The target was a small bacterial KTSC domain-containing protein, and the binder was a nanobody of 126 residues, numbered sequentially along its chain.

Target sequence: MKEIESYKLGKVQVTISETEKENKLLVECFDGEYKSDFMVSKYEYENYRRLMNQRITRAFSGESDGD

Starting nanobody: EVQLVESGGGLVQPGGSLRLSCAASGRTFSRYDMAWFRQAPGQEREFVAGISWDGDFTLYADSVRGRFTNSRDNSKNTLYLQMNSLRAEDTAVYYCAATSRRSVFGGQSEGNYDYWGQGTLVTVSS

Folding the sequences together gives this model.
Amino acid sequence: MKEIESYKLGKVQVTISETEKENKLLVECFDGEYKSDFMVSKYEYENYRRLMNQRITRAFSGESDGD
Amino acid sequence: EVQLVESGGGLVQPGGSLRLSCAASGRTFSRYDMAWFRQAPGQEREFVAGISWDGDFTLYADSVRGRFTNSRDNSKNTLYLQMNSLRAEDTAVYYCAATSRRSVFGGQSEGNYDYWGQGTLVTVSS
Repeated sequence: MKEIESYKLGKVQVTISETEKENKLLVECFDGEYKSDFMVSKYEYENYRRLMNQRITRAFSGESDGD
Repeated sequence: EVQLVESGGGLVQPGGSLRLSCAASGRTFSRYDMAWFRQAPGQEREFVAGISWDGDFTLYADSVRGRFTNSRDNSKNTLYLQMNSLRAEDTAVYYCAATSRRSVFGGQSEGNYDYWGQGTLVTVSS
């Protein structure tokens, strides 16, 4: 497990690591209180960063999932 | 929670077409990124096509790009996979999968999906 990148989105610390699967990366998110993680492919990491970050921001905003 | 039920599988000749449906029940359909995965005997389950909860983003495995079309109708709580130009290697059980609001991103990684249907068999044989 090898970290390749980390950054902040507001209060959310995002850490992206290589996994034992060659084409898969682990995305770990932590805002000091809540944790969430998920997997992305290298293709998704390279091409869909803006979408990924928008989804992280929504998940940690505390908004009701009304729709 | 959410229940997913696939339908539309069957036997078809190479070059033929099928349309798979995945009916979602329970919580509102509009909350979920969704995808189709498939598994042939003796193989690992593989990603086929994914679609975002708002329908604005789709992703396809290279092996199906240009032949399969993934779409969703949130008013009917239904995910569709239109499969054209079918080949023998498309033979598999096809699974519908959905994230929950706890999942940040669905995409092509099966571990991100919380809800799974029981599958529908597609057989492509001459």

The site combined strand residues, including K24 and F38 to S41, with a helical surface running from Y43 to F60 and the loop residues D65 and D67. It offered aromatic and aliphatic side chains interspersed with charges, which the starting nanobody engaged with all three CDRs.

Every structure and effect described here came from computation, and none from experiment. Each design was made from the best one so far, the template, and compared with it.

## Design 1: D33E/F57L

Introducing D33E/F57L was predicted to lower binding. In the template, D33 of CDR1 formed a salt bridge with target R55, and F57 of CDR2 lay against target Y48 and L51. The mutations lengthened the acid and removed the ring, but the variant could not be docked reliably and neither could be singled out.

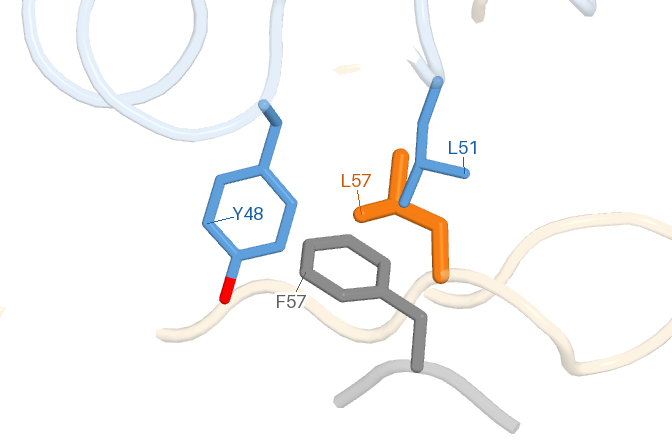
F57L beside target Y48 and L51, with the old side chain in gray, the new one in orange and target residues in blue. Dashes in these pictures mark polar contacts in a single prediction; a bond that most other predictions lack is treated as absent in the text.

## Design 2: T58I/F105W

The computed binding outlook for T58I/F105W was strongly positive. In CDR3, F105 had rested against target F38, V40, E44 and L51. W105 kept these partners, reached Y48, M52 and R55, and hydrogen-bonded to E44. Binder R101 also gained a salt bridge to target D67, and binder V104 a backbone hydrogen bond to target R55.

The indole, broader than a phenyl ring and bearing an NH donor, appeared to suit a hydrophobic pocket edged by an acid. Position 58 in CDR2 made no lasting contact with either side chain, though an indirect contribution remained possible. This design became the template.

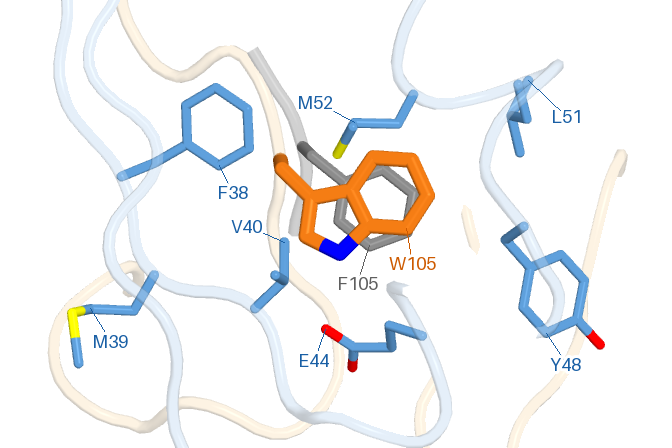
F105W among target F38, V40, E44, Y48, L51 and M52.

## Design 3: W105A/S109F

The interaction between the target and the W105A/S109F variant was predicted to suffer greatly, and no dependable complex emerged. Alanine would leave the tryptophan's pocket nearly empty, while phenylalanine added bulk where the small S109 of CDR3 had met target M39. Either could have been responsible.

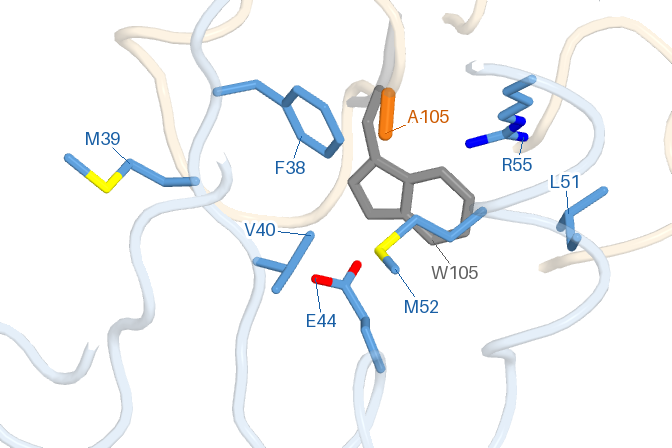
W105A with target F38, V40, E44, L51, M52 and R55.

## Design 4: R27A/Q108K

Introducing R27A/Q108K was expected to lower binding sharply. R27 of CDR1 had formed a salt bridge with target D67, while Q108 of CDR3 hydrogen-bonded to target S41 and, through the backbone, to E44. Alanine could not keep the bridge, and lysine would bring positive charge near target K24. With the variant's placement uncertain, both explanations were conjectural.

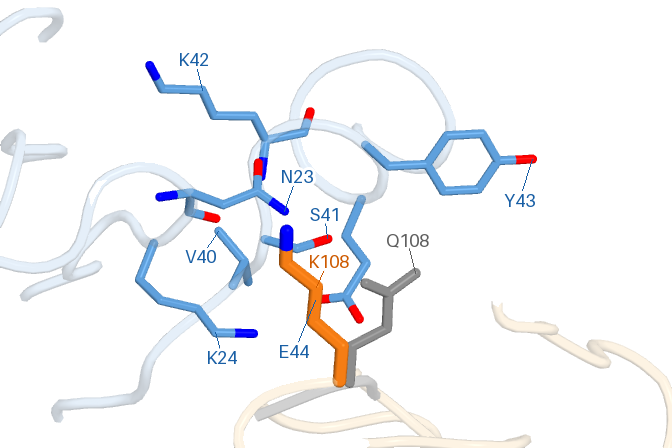
Q108K laid onto the template's pose, near target K24, S41 and E44.

## Design 5: W105F/G106P

For W105F/G106P, the modelled outlook was strongly negative, with no trustworthy binding mode. Phenylalanine lacked the donor that W105 offered target E44. G106 had no persistent contact, but proline would restrict the CDR3 backbone beside the pocket. Since the starting nanobody had docked with F105, the proline plausibly added to the damage.

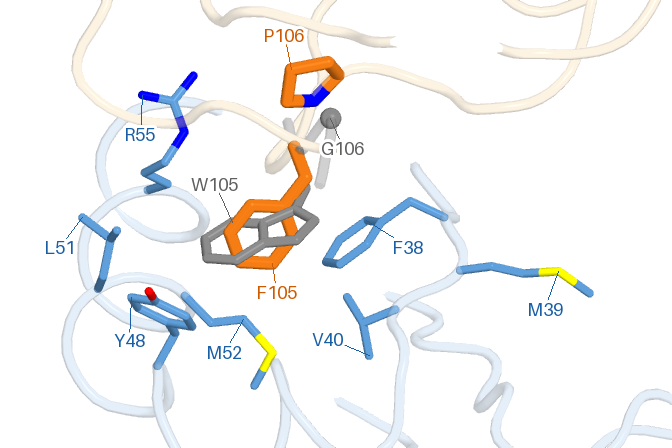
W105F/G106P near target F38, V40, Y48, L51, M52 and R55.

## Design 6: G106D/Q108N

The predicted interaction with the G106D/Q108N variant suffered badly, and its orientation was unresolved. Aspartate replaced a flexible, noncontacting glycine with a charge, and asparagine shortened the amide that had reached target S41. Loop strain or a lost hydrogen bond might have accounted for the result.

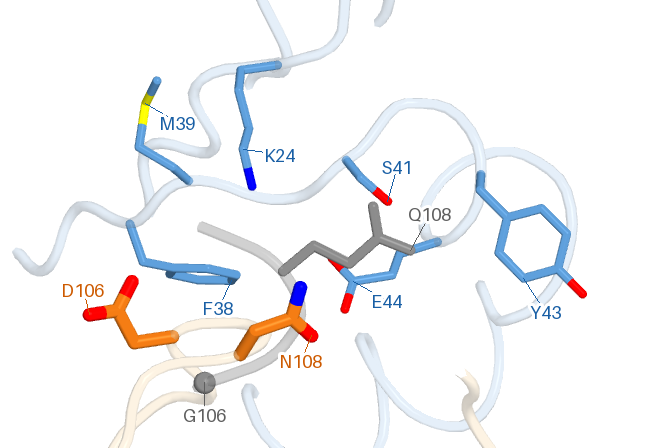
G106D/Q108N near target K24, F38, S41 and E44.

## Design 7: W105F/Q108F

Introducing W105F/Q108F was predicted to weaken binding greatly. No credible complex was obtained. Both template side chains had formed hydrogen bonds, W105 to target E44 and Q108 to target S41, and phenylalanine could reproduce neither.

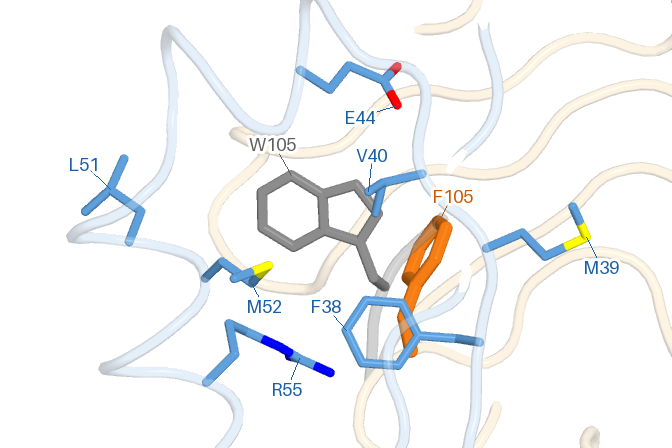
W105F with target F38, V40, E44, L51, M52 and R55.

## Design 8: V104I/Q108D

The computed outlook for V104I/Q108D was positive. In CDR3, I104 retained valine's contacts with target F38, R55 and I56, including the backbone hydrogen bond to R55, and extended to A59. D108 preserved the hydrogen bonds to target S41 and E44 and added a salt bridge and a backbone hydrogen bond to K24. Binder S109 also hydrogen-bonded to target K24, and binder F57 gained contact with target E44.

Fuller hydrophobic packing and the new ion pair apparently outweighed the proximity of D108 to the like-charged target E44, although their shares were unknown. This design became the template.

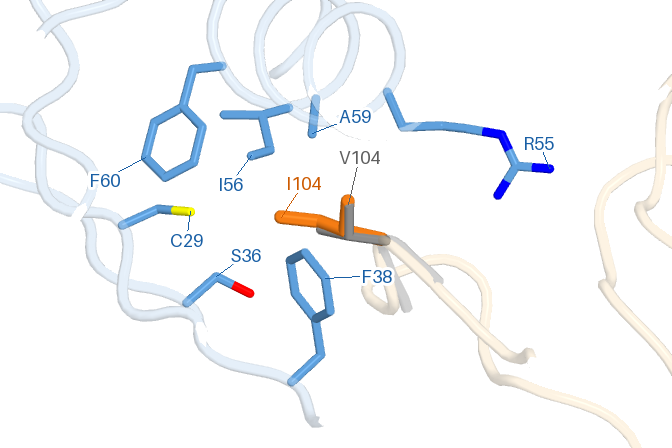
V104I among target F38, R55, I56, A59 and F60.

## Design 9: W105F/D108T

The interaction with the W105F/D108T variant was predicted to suffer severely. F105 still occupied the pocket but lost target Y48, M52 and R55, along with the hydrogen bond to E44. T108 hydrogen-bonded to target K24, yet gave up the salt bridge and the bond to S41. Smaller shifts occurred in CDR1 and CDR2. A similar shape, it seemed, could not stand in for the indole's reach and the carboxylate's charge together.

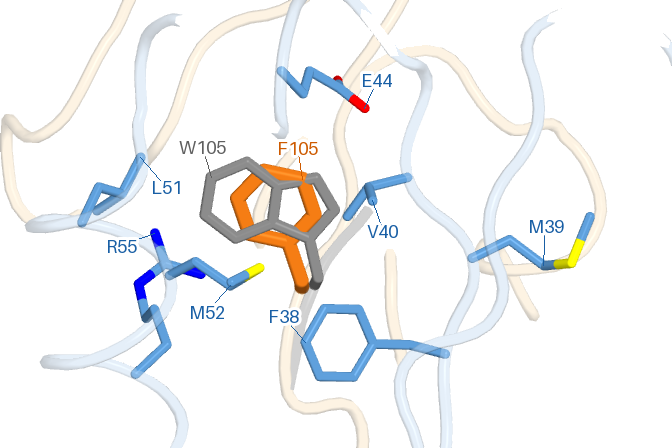
W105F within the pocket lined by target F38, V40, E44, L51, M52 and R55.

## Design 10: W105V/D108H

Introducing W105V/D108H was expected to reduce binding drastically. The nanobody adopted a different pose, with V105 against target R58 and H108 against target Y34, F60 and G62, hydrogen-bonded to the F60 backbone. These contacts replaced those with the pocket and with target K24, suggesting that the original residues had helped fix the orientation.

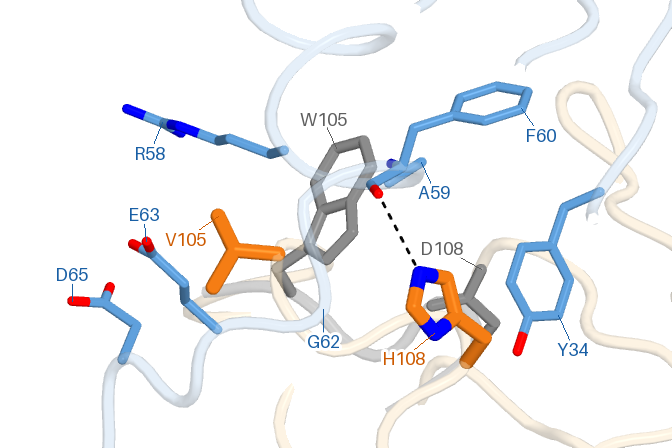
W105V/D108H near target Y34, R58, F60 and G62, with the old binder laid onto the new pose.

## Design 11: W105F/D108F

The predicted outlook for W105F/D108F was very unfavorable. Position 105 again lost its indole, and a nonpolar ring replaced the carboxylate that had engaged target K24 and S41. Unlike the variant with threonine at 108, this one had no well-defined pose, consistent with a need for a polar residue there.

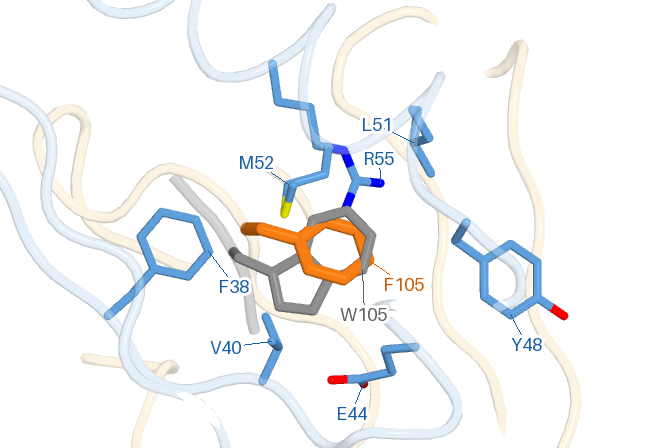
W105F beside target F38, V40, E44, Y48, L51 and M52.

## Design 12: D108F/N112D

The modelled interaction with the D108F/N112D variant deteriorated greatly, and docking was inconclusive even with W105 present. Besides removing the salt bridge to target K24, the mutations altered N112 of CDR3, which had touched target M39 and hydrogen-bonded to its backbone. Aspartate has nearly the same shape but lacks the amide donor.

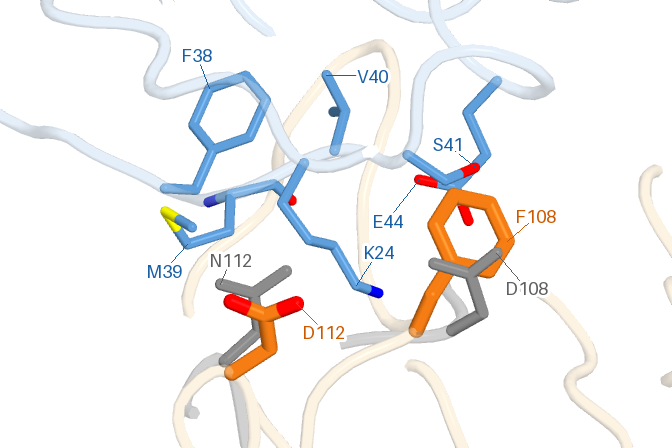
D108F/N112D laid onto the template's pose, near target K24, M39, S41 and E44.

## Design 13: I104V/W105Y

Introducing I104V/W105Y was predicted to lower binding steeply, leaving no reliable complex. Valine had served in earlier templates, though without reaching target A59, so suspicion fell mainly on tyrosine. Its hydroxyl can donate a hydrogen bond, but from a different position than the indole NH, and might have fitted the pocket poorly.

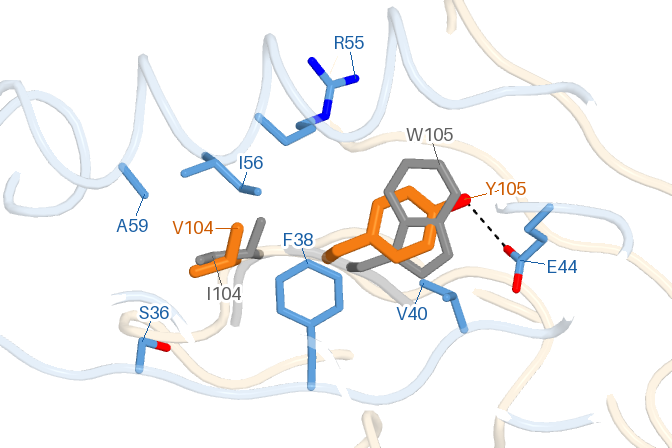
I104V/W105Y near target F38, V40, E44, R55, I56 and A59.

## Design 14: L59M/G107I

The computed outlook for L59M/G107I was strongly negative. L59 of CDR2 had lain against target Y43 and E44, and G107 of CDR3 only grazed E44. Methionine was a modest substitution, whereas a branched side chain in place of glycine could have crowded the interface or distorted the loop. No dependable structure was available to test this reading.

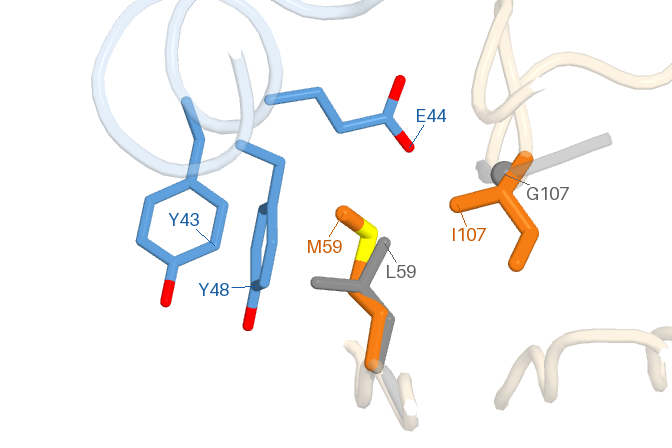
L59M/G107I laid onto the template's pose, beside target Y43, E44 and Y48.

## Design 15: S52A/R102K

The interaction with the S52A/R102K variant was predicted to be essentially unaffected. In CDR2, alanine brushed target R55 just as serine had, and in CDR3, lysine lost arginine's marginal contact with target S36. Binder F57 left target E44, and binder R31 approached the like-charged target R58. Both mutated positions appeared peripheral, and the template was kept.

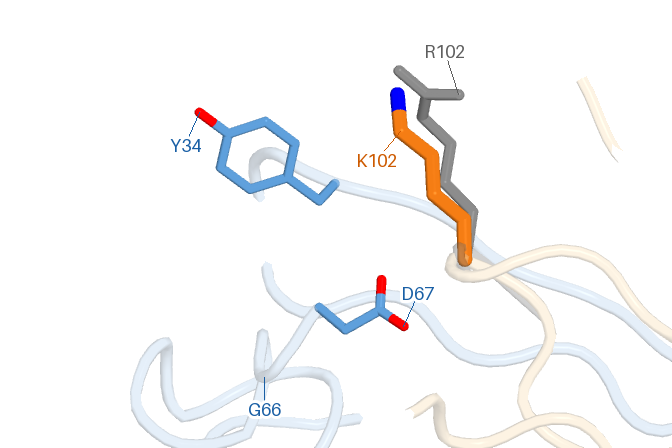
R102K near target Y34, G66 and D67.

## Design 16: D54E/R102K

Introducing D54E/R102K was expected to leave binding intact. E54 of CDR2 maintained the salt bridge that aspartate had made with target R55, and K102 this time grazed target S36. The shifts at binder R31 and F57 recurred. Charge seemed to matter more than length at position 54, perhaps because the flexible arginine could adjust. The template was unchanged.

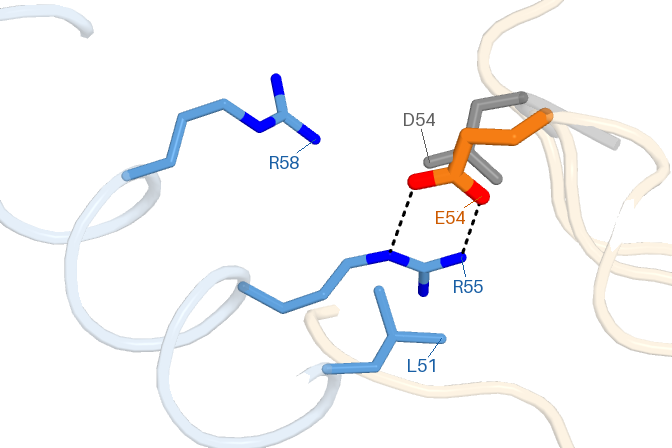
D54E with target L51, R55 and R58.

## Design 17: F57I/N112D

The modelled outlook for F57I/N112D was negative. The pose shifted, with I57 meeting target L51 and R55 where phenylalanine had met E44 and Y48, and D112 losing hold of target M39. Binder D33 lost its salt bridge to target R55, binder L59 left target Y43, and binder D108 lost its backbone bond to target K24. New contacts, from binder D54 to target R58 and binder R65 to target Y43, evidently did not compensate. Either mutation could have started the movement.

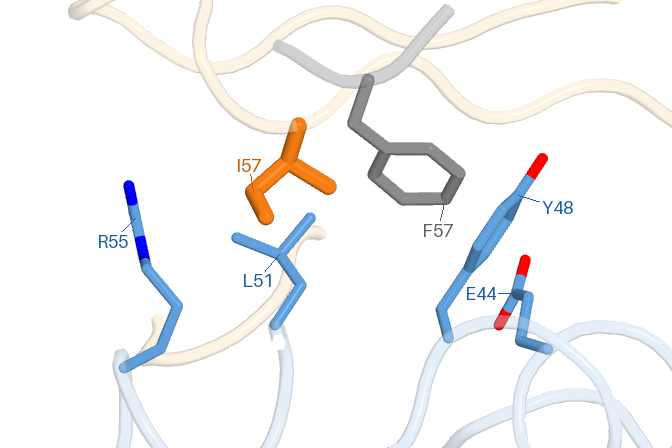
F57I among target E44, Y48, L51 and R55.

## Design 18: F57L/D114A

The interaction with the F57L/D114A variant was predicted to benefit. L57 kept contact with target Y48 but released E44, and binder L59 now also reached Y48, while binder R31 moved near target R58. Position 114 in CDR3 had no stable contact before or after.

The smaller residue at 57 may have let both leucines settle against the tyrosine, or D114A may have acted through the loop; the contacts did not decide the matter. The result did suggest that D33E had been the liability in design 1, albeit on another background. This design became the template.

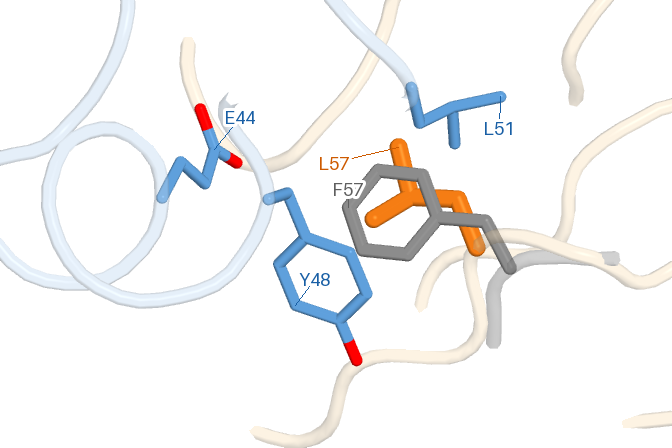
F57L beside target E44, Y48 and L51.

## Design 19: T99L/S109R

Introducing T99L/S109R was predicted to lower binding markedly, and the variant could not be placed with certainty. S109 had hydrogen-bonded to target K24 and touched M39, so arginine would put a large cation beside a lysine. T99 made no sustained contact, but leucine there might have disturbed the base of CDR3.

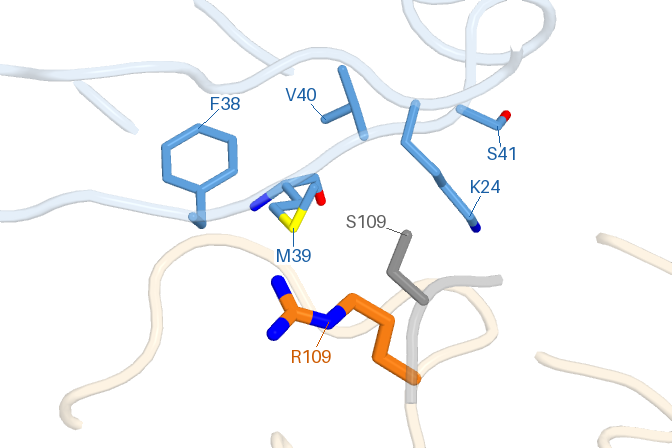
S109R near target K24, M39 and S41.

## What the target favored

The best overall was design 18, carrying F57L/T58I/V104I/F105W/Q108D/D114A. Its modelled interface was well defined, and its predicted binding was far better than that of the starting nanobody.

Final nanobody: EVQLVESGGGLVQPGGSLRLSCAASGRTFSRYDMAWFRQAPGQEREFVAGISWDGDLILYADSVRGRFTNSRDNSKNTLYLQMNSLRAEDTAVYYCAATSRRSIWGGDSEGNYAYWGQGTLVTVSS

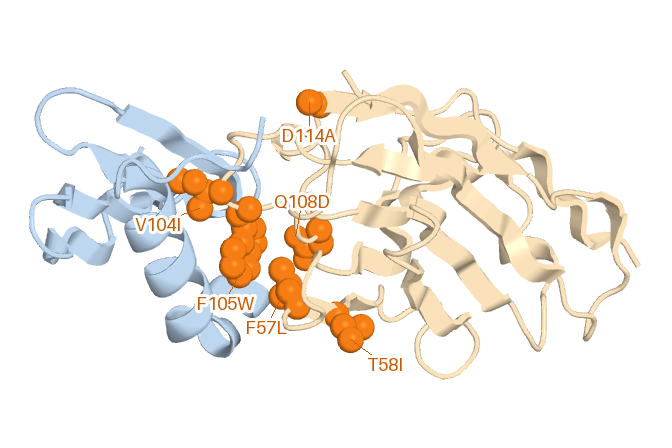
The final complex, with the target in pale blue, the binder in pale orange and side chains that differ from the start as orange spheres.

The predictions favored a hydrophobic CDR3 core: tryptophan at binder position 105, filling the pocket of target F38, V40, Y48, L51 and M52 while hydrogen-bonding to E44, and isoleucine at 104, reaching target I56 and A59. Beside this core they favored polar residues along the target strands, with D108 engaging K24 and S41, a small S109 meeting K24 and M39, and N112 bonding to the M39 backbone. Binder leucines at 57 and 59 covered target Y48, and binder acids at 33 and 54 paired with target R55. Conservative changes were tolerated at binder positions 52, 54 and 102.

The predictions disfavored designs that replaced W105, put aromatic or positive side chains at 108 or 109, substituted the glycines at 106 and 107, lengthened D33 or turned N112 into an acid. Because mutations always came in pairs, these preferences were inferences, firmest at positions 105 and 108, where they recurred with different partners.